# Fitting a minibinder to YfaZ

An arginine in a loop of the target, YfaZ from Ectothiorhodospiraceae, marked the place where a 65-residue minibinder passed from its first helix into a long connecting loop. Nearby, both binder helices lay against target strands rich in leucine and valine.

Target sequence: MWFRLMGLLLLLMLFATRAAATSLDVNLSRHAVRAGLAQQLSSASLEVGGNWLHHIDDGDVLDAALHLVDVPEPGRGALELGVGGKLLFINADDPDVEGAALALGGKVRYTWPTFNRFGIGAHIYYAPAVSSLGEVKRYFEGALRAEYLILQHANVYLGVRTVRIGDDRRNETRTFDAGVLGGLRLDF

Starting binder: QEIDYEKAFDKLVAVLFRLVGEDLANGGGDNYPPPPRNPDARTEEDLEYNRRSPRLAIRIFREVL

Modelled complex:
Amino acid sequence: MWFRLMGLLLLLMLFATRAAATSLDVNLSRHAVRAGLAQQLSSASLEVGGNWLHHIDDGDVLDAALHLVDVPEPGRGALELGVGGKLLFINADDPDVEGAALALGGKVRYTWPTFNRFGIGAHIYYAPAVSSLGEVKRYFEGALRAEYLILQHANVYLGVRTVRIGDDRRNETRTFDAGVLGGLRLDF
Amino acid sequence: QEIDYEKAFDKLVAVLFRLVGEDLANGGGDNYPPPPRNPDARTEEDLEYNRRSPRLAIRIFREVL
């Protein structure tokens, strides 16, 4: 697992360094790792991306994301907004819950104009039962992050995250991952 | 090799606090503009900084893992 994870991260970094308007986001909680890529499409204010959340005990959640984004030009801004959705593929373990969902939500990032190295970010996504398939009947994801621009193109951050999955077979909602996370975002 | 996620997380938090603290101590709290996300507006200096970001990421994860 470790070697494949390191190899995947290196491959993603190599791809991201060759692609313009791309970001790579990687974080770790006490029991999970998350890696994601996003690319802004130049003229449409659209961002496409994907994420993999791997929990040591609870399994995997893979998503493909699409957002309408407000990107200040030329790269200056106190407020960044995105609204959109995720198509989720869920393979949770203990107990086994497999399915898919379409979640809607958004993300925000604010940086202080007088101290633009420091910022906060948040995101929230929800999939109701009607947009959930298989053994999944609902999905909720939320996070809040404090971010610091350590290099001109790199942010490090600490935050909190919760990911909750509705189990249709057992008619209950479980927490897939919750707690403190730390990570980094690279912008290319 | 198996990853001890709890140990790796603890190391990551420590590394992040250390890096931010060192940057602040070296005048990193000074305001400066973020780089443009539009690739046509990026300078050669911005592109060189893009190469530094992956190196920092690799260093962090080698220390943590």

All structures and binding effects described here were predicted by computation, and none was measured. Each step applied a few swaps to the working design, the best binder up to that point.

## Step 1: D23G/P39R

Binder D23, in the first helix, formed a salt bridge with target R117, hydrogen-bonded to Y148 and touched I150. Binder P39, in the loop, had no lasting partner. The variant ranked worse and was dropped. R39 reached target A21 and the backbone of T22 and F188, but G23 only grazed its neighbours. The new bonds probably did not repay the loss of the carboxylate.

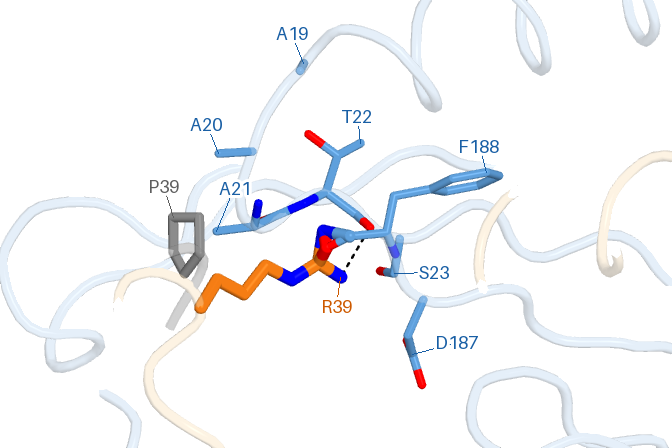
P39R near target A21, T22 and F188, with the old side chain gray, the new one orange and target residues blue. Dashes in these pictures mark polar contacts in a single prediction; the text goes by what most predictions agree on, which may be fewer bonds.

## Step 2: E6F/V20L/D23A

Along the first helix, E6 bonded to target R30 and H31, V20 rested on target Y148, and D23 paired with target R117. Predicted affinity was far lower, so the starting binder stayed. The variant could not be placed reliably on the target, leaving no contacts to explain the result. Removing polar anchors from both ends of the helix is one possible cause.

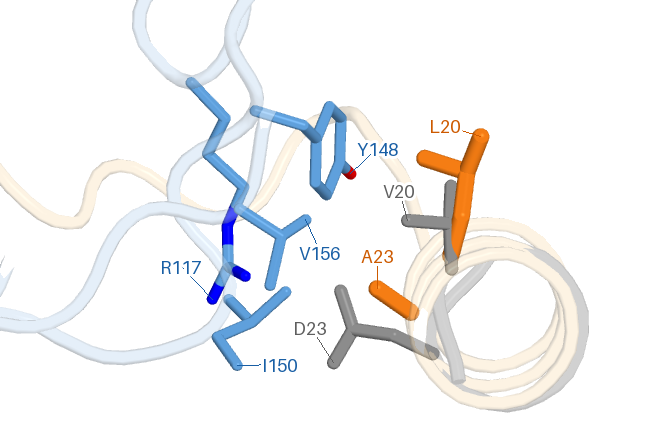
D23A and V20L with target R117, Y148, I150 and V156.

## Step 3: Y5F/G28F

Y5, early in the first helix, lay against target L28, H31, A32, V33 and I56. In the binder loop, the G28 backbone bonded to target R117. The variant ranked about level and was not adopted. F5 kept those neighbours except L28, while F28 found no stable partner. Neither the tyrosine hydroxyl nor that backbone bond appeared essential.

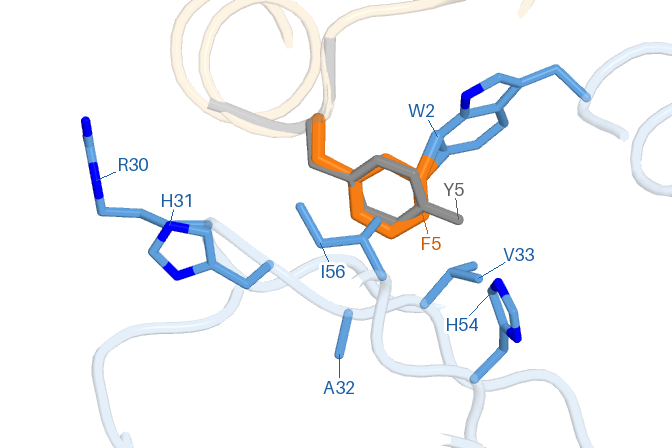
Y5F among target H31, A32, V33 and I56.

## Step 4: Y49S/P54R

In the second helix, Y49 leaned on target Q152 and P54 on target F188. This pair outperformed the start in silico and gave the new working design. S49 hydrogen-bonded to Q152, and R54 touched target T17 as well as F188. Binder D46 and S53 also gained hydrogen bonds to target H153. A small hydroxyl may have suited this polar loop, and removing proline may have steadied the helix, but the effects were not separated.

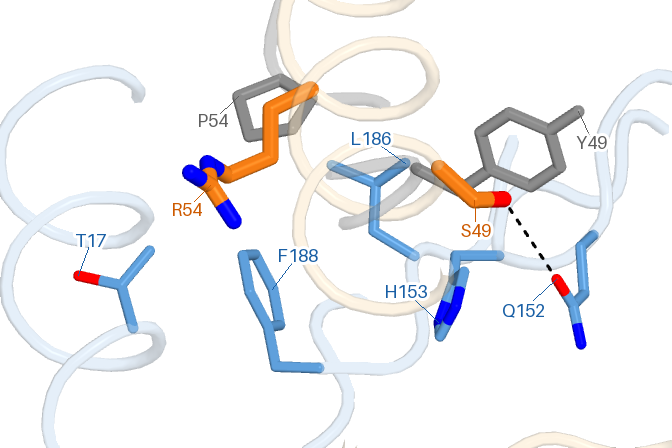
P54R and Y49S beside target T17, Q152, H153 and F188.

## Step 5: L24F/L65Y

L24, late in the first helix, sat against target F115 and Y148, and the binder's terminal L65 touched target W2. The swaps were expected to reduce affinity and were discarded. Y65 stayed on W2, but F24 merely brushed its partners, and binder F61 left target V26 and L184 for W2. The larger rings may have disturbed packing that leucine allowed.

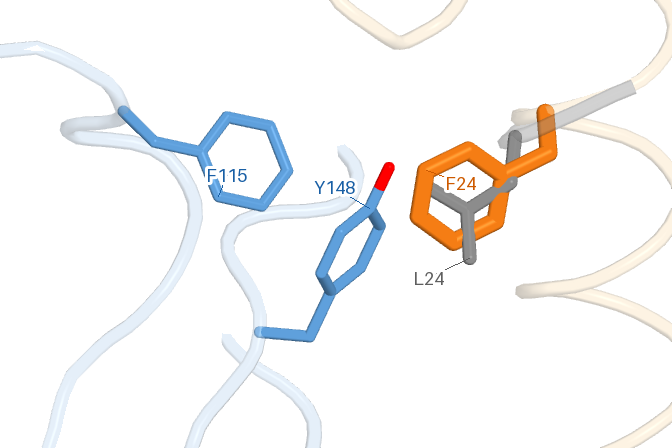
L24F next to target F115 and Y148.

## Step 6: D30E/N31E

In the binder loop, the D30 backbone bonded to target R117, while N31 touched target F115 and bonded to the N116 backbone. Predicted affinity hardly changed, and the working design stood. E30 had little contact with R117, whereas E31 met target G75 and hydrogen-bonded to N116. The loop seemed able to trade one polar contact for another.

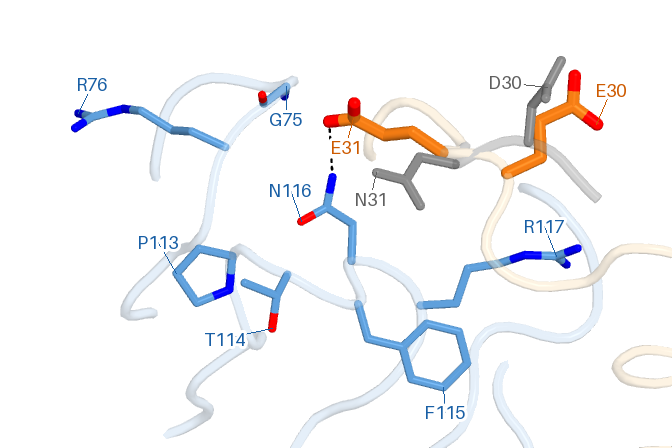
N31E and D30E near target G75, F115, N116 and R117.

## Step 7: D23E/L24H/L56I

Binder D23 linked target R117 and Y148, and L24 covered target F115 and Y148. In the second helix, L56 met target I150 and L151. The variant scored far below the working design and was set aside. I56 kept its partners and E23 kept the salt bridge, but E23 lost Y148 and H24 made no lasting contact. Bonds from binder S49 and S53 to target Q152 and H153 also vanished. Preserving charge was apparently not enough when side-chain length and neighbouring polarity changed.

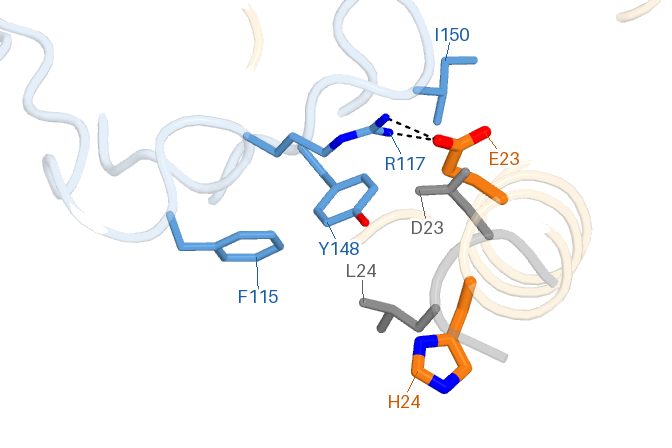
D23E and L24H with target F115, R117, Y148 and I150.

## Step 8: R52Q/L65M

R52, in the second helix, skimmed target L151, and L65 lay on target W2. The ranking was essentially unchanged, and neither swap was kept. Q52 and M65 reproduced the old contacts, although binder F61 moved from target V26 and L184 to L5. Both swapped positions were probably peripheral enough to tolerate flexible replacements.

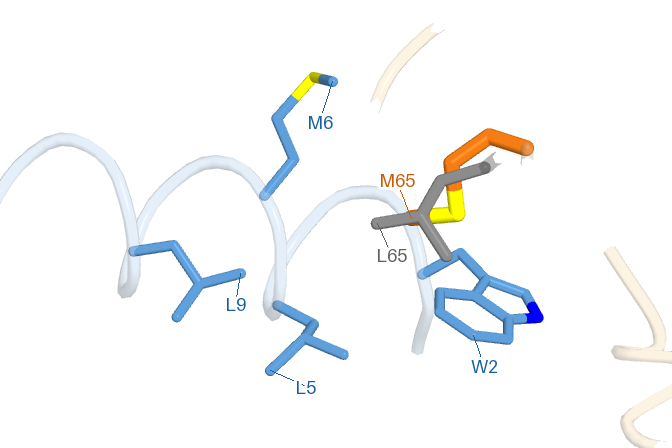
L65M beside target W2, L5, M6 and L9.

## Step 9: N50F/A57R

In the second helix, N50 hydrogen-bonded to target H153 and the D187 backbone and touched F188. Binder A57 nestled against target L184 and L186. The pair ranked far worse and was rejected. F50 retained only F188, R57 retained only L186, and binder S49 lost its bond to target Q152. A long, charged side chain probably fitted poorly against the leucines, though the ring at position 50 may have contributed.

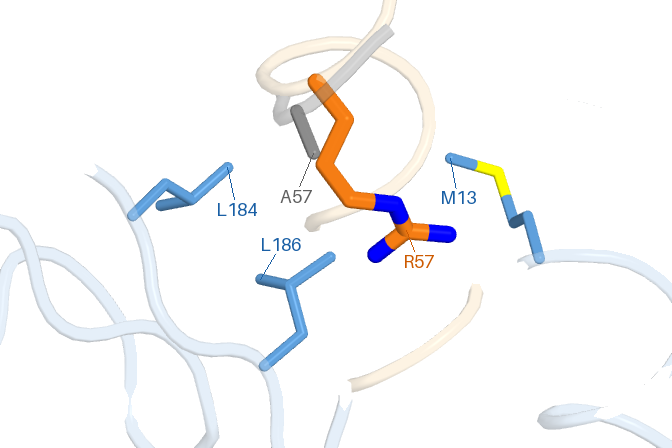
A57R facing target M13, L184 and L186.

## Step 10: F9H/L16I/P35I

In the first helix, F9 contacted target L28, S29, R30, V180 and L181, and L16 met target V156 and G182. Loop residue P35 touched target H153. Predicted affinity was higher, and all three swaps were carried forward. H9 kept most of the ring contacts and hydrogen-bonded to the V180 backbone, which a phenyl ring cannot do. I16 additionally reached target L158, and I35 reached target D187. Any of these gains could have helped.

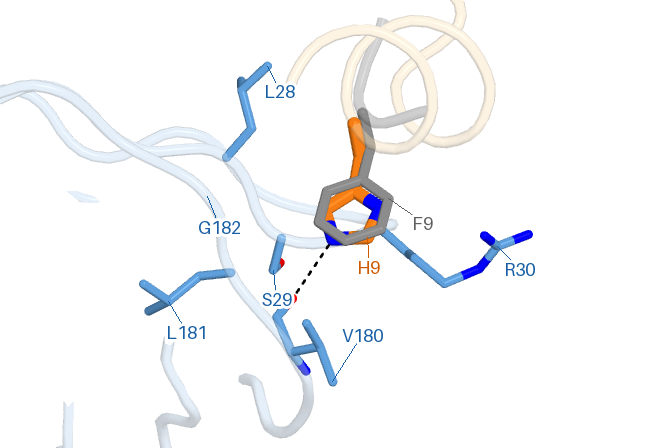
F9H among target L28, S29, R30 and V180.

## Step 11: N31Y/Y32N/S53F

In the binder loop, N31 bonded to the backbone of target P113 and N116, and Y32 spread across target R117, L149, L151 and Q152. S53, in the second helix, bonded to the target H153 backbone. The variant underperformed severely in silico and was abandoned. The binder shifted, with Y31 on R117, N32 scarcely reaching N116, and F53 against target A154, L184, L186 and F188. Loop backbone bonds to R117 and Q152 disappeared. Losing the ring at 32 while adding bulk at 53 plausibly unseated the binder.

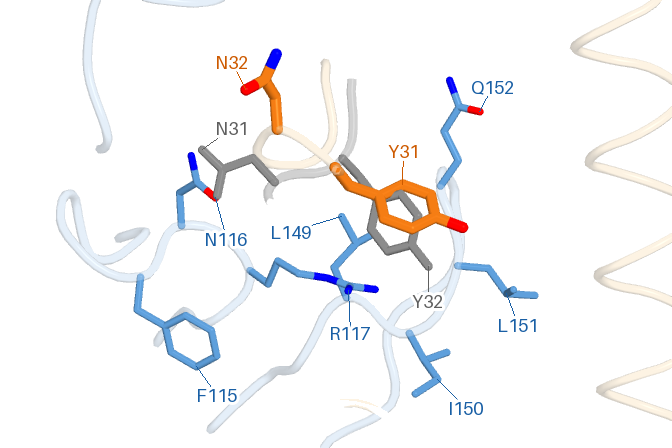
Y32N and N31Y near target N116, R117, L149, L151 and Q152.

## Step 12: N50L/R54I

By now binder N50 only rested on target H153, without its earlier hydrogen bonds, and R54 lay against target T17 and F188. These second-helix swaps were expected to enhance affinity and joined the working design. L50 touched both H153 and F188, while I54 met target M13 and F188. Aliphatic side chains likely suited the nonpolar surface around F188, although neither swap was tested alone.

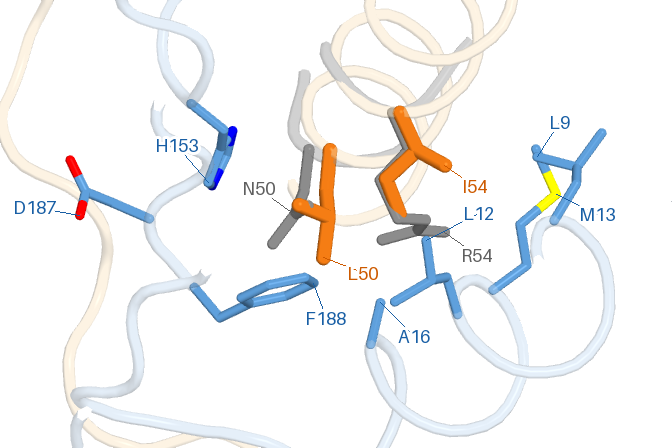
N50L and R54I with target M13, H153 and F188.

## Step 13: D23L/G29L/S53A

Binder D23 still bonded to target R117 and Y148, loop residue G29 lightly touched target F115 and R117, and S53 met target L151 and the H153 backbone. The variant scored below the working design and was not retained. L23 lay on target Y148 and I150, L29 on F115, and A53 on H153. This nonpolar contact apparently could not replace the bonds of the aspartate and serine.

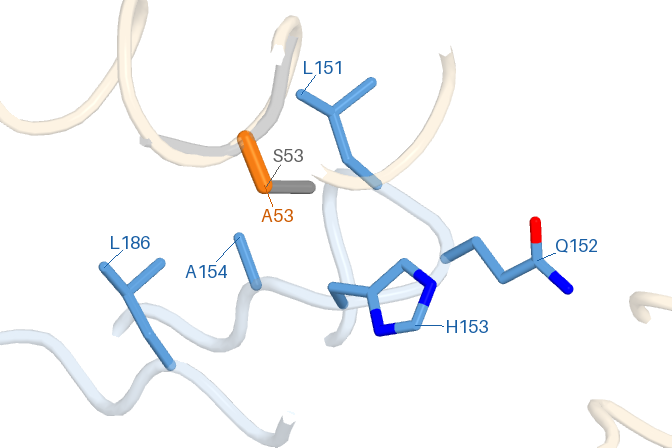
S53A beside target L151, Q152 and H153.

## Step 14: D10W/S49H/R55W

D10, in the first helix, formed a salt bridge with target R30. In the second, S49 bonded to target Q152, and R55 had no regular partner. Predicted affinity was lower, so the swaps were dropped. Neither tryptophan engaged the target steadily, and H49 touched Q152 without a hydrogen bond. Binder Y5 lost target H31, and E6 lost its backbone bond to R30. The missing polar links were a likely cause.

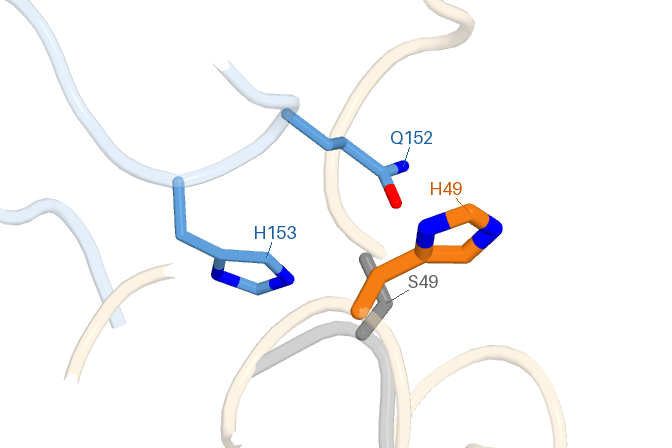
S49H next to target Q152 and H153.

## Step 15: D10W/Y32Q

Binder D10 paired with target R30, while loop residue Y32 lay across target R117 and L149 through Q152. The variant ranked worse, leaving the working design in place. Q32 preserved most of the tyrosine's contacts, but W10 again found no partner, and binder Y5 and E6 lost contacts at target R30 and H31. The repeated pattern pointed to D10W, though that swap was never isolated.

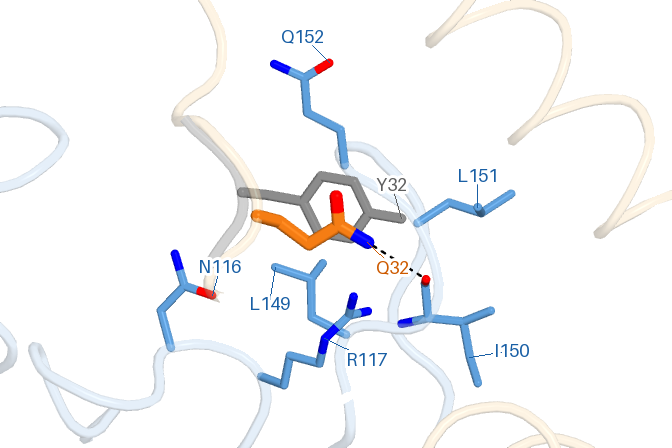
Y32Q among target N116, R117, L149, I150, L151 and Q152.

## The final design

The best design came from step 12 and carried F9H/L16I/P35I/Y49S/N50L/P54I. It ranked far better than the start, and its interface was predicted with confidence.

Final binder: QEIDYEKAHDKLVAVIFRLVGEDLANGGGDNYPPIPRNPDARTEEDLESLRRSIRLAIRIFREVL

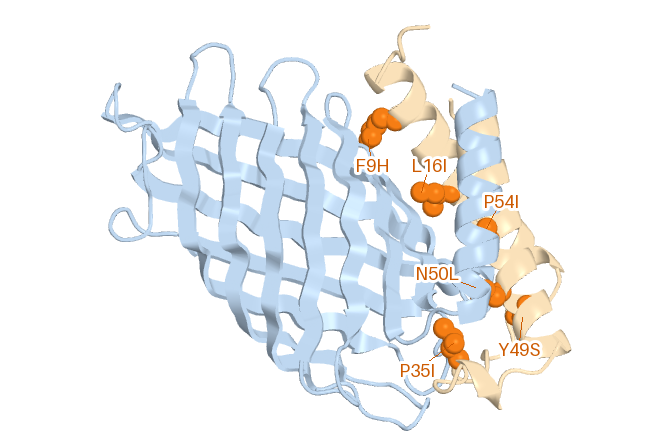
The final complex, with the target pale blue, the binder pale orange and side chains that differ from the start as orange spheres.

## What YfaZ wants from a binder

On the first helix, the predictions favored acidic anchors flanking a nonpolar middle: E6 and D10 at target R30, and a short aspartate at position 23 linking target R117 and Y148. Binder I16, V20 and L24 covered the surface formed by target V156, L158 and Y148. Position 5 accepted either aromatic ring tried, and the best design had a hydrogen-bonding ring at 9. In the loop, it kept Y32 across target L149 through Q152 and placed I35 by target H153.

On the second helix, the predictions favored small hydroxyls at 49 and 53 for target Q152 and H153, aliphatic side chains at 50 and 54 around target F188, and alanine at 57 against target L184 and L186.

Designs ranked worse when they replaced binder D10 or D23, put a ring at 24, or added bulk at 53 or 57. Because the swaps always came in groups, these position-by-position preferences remain inferences.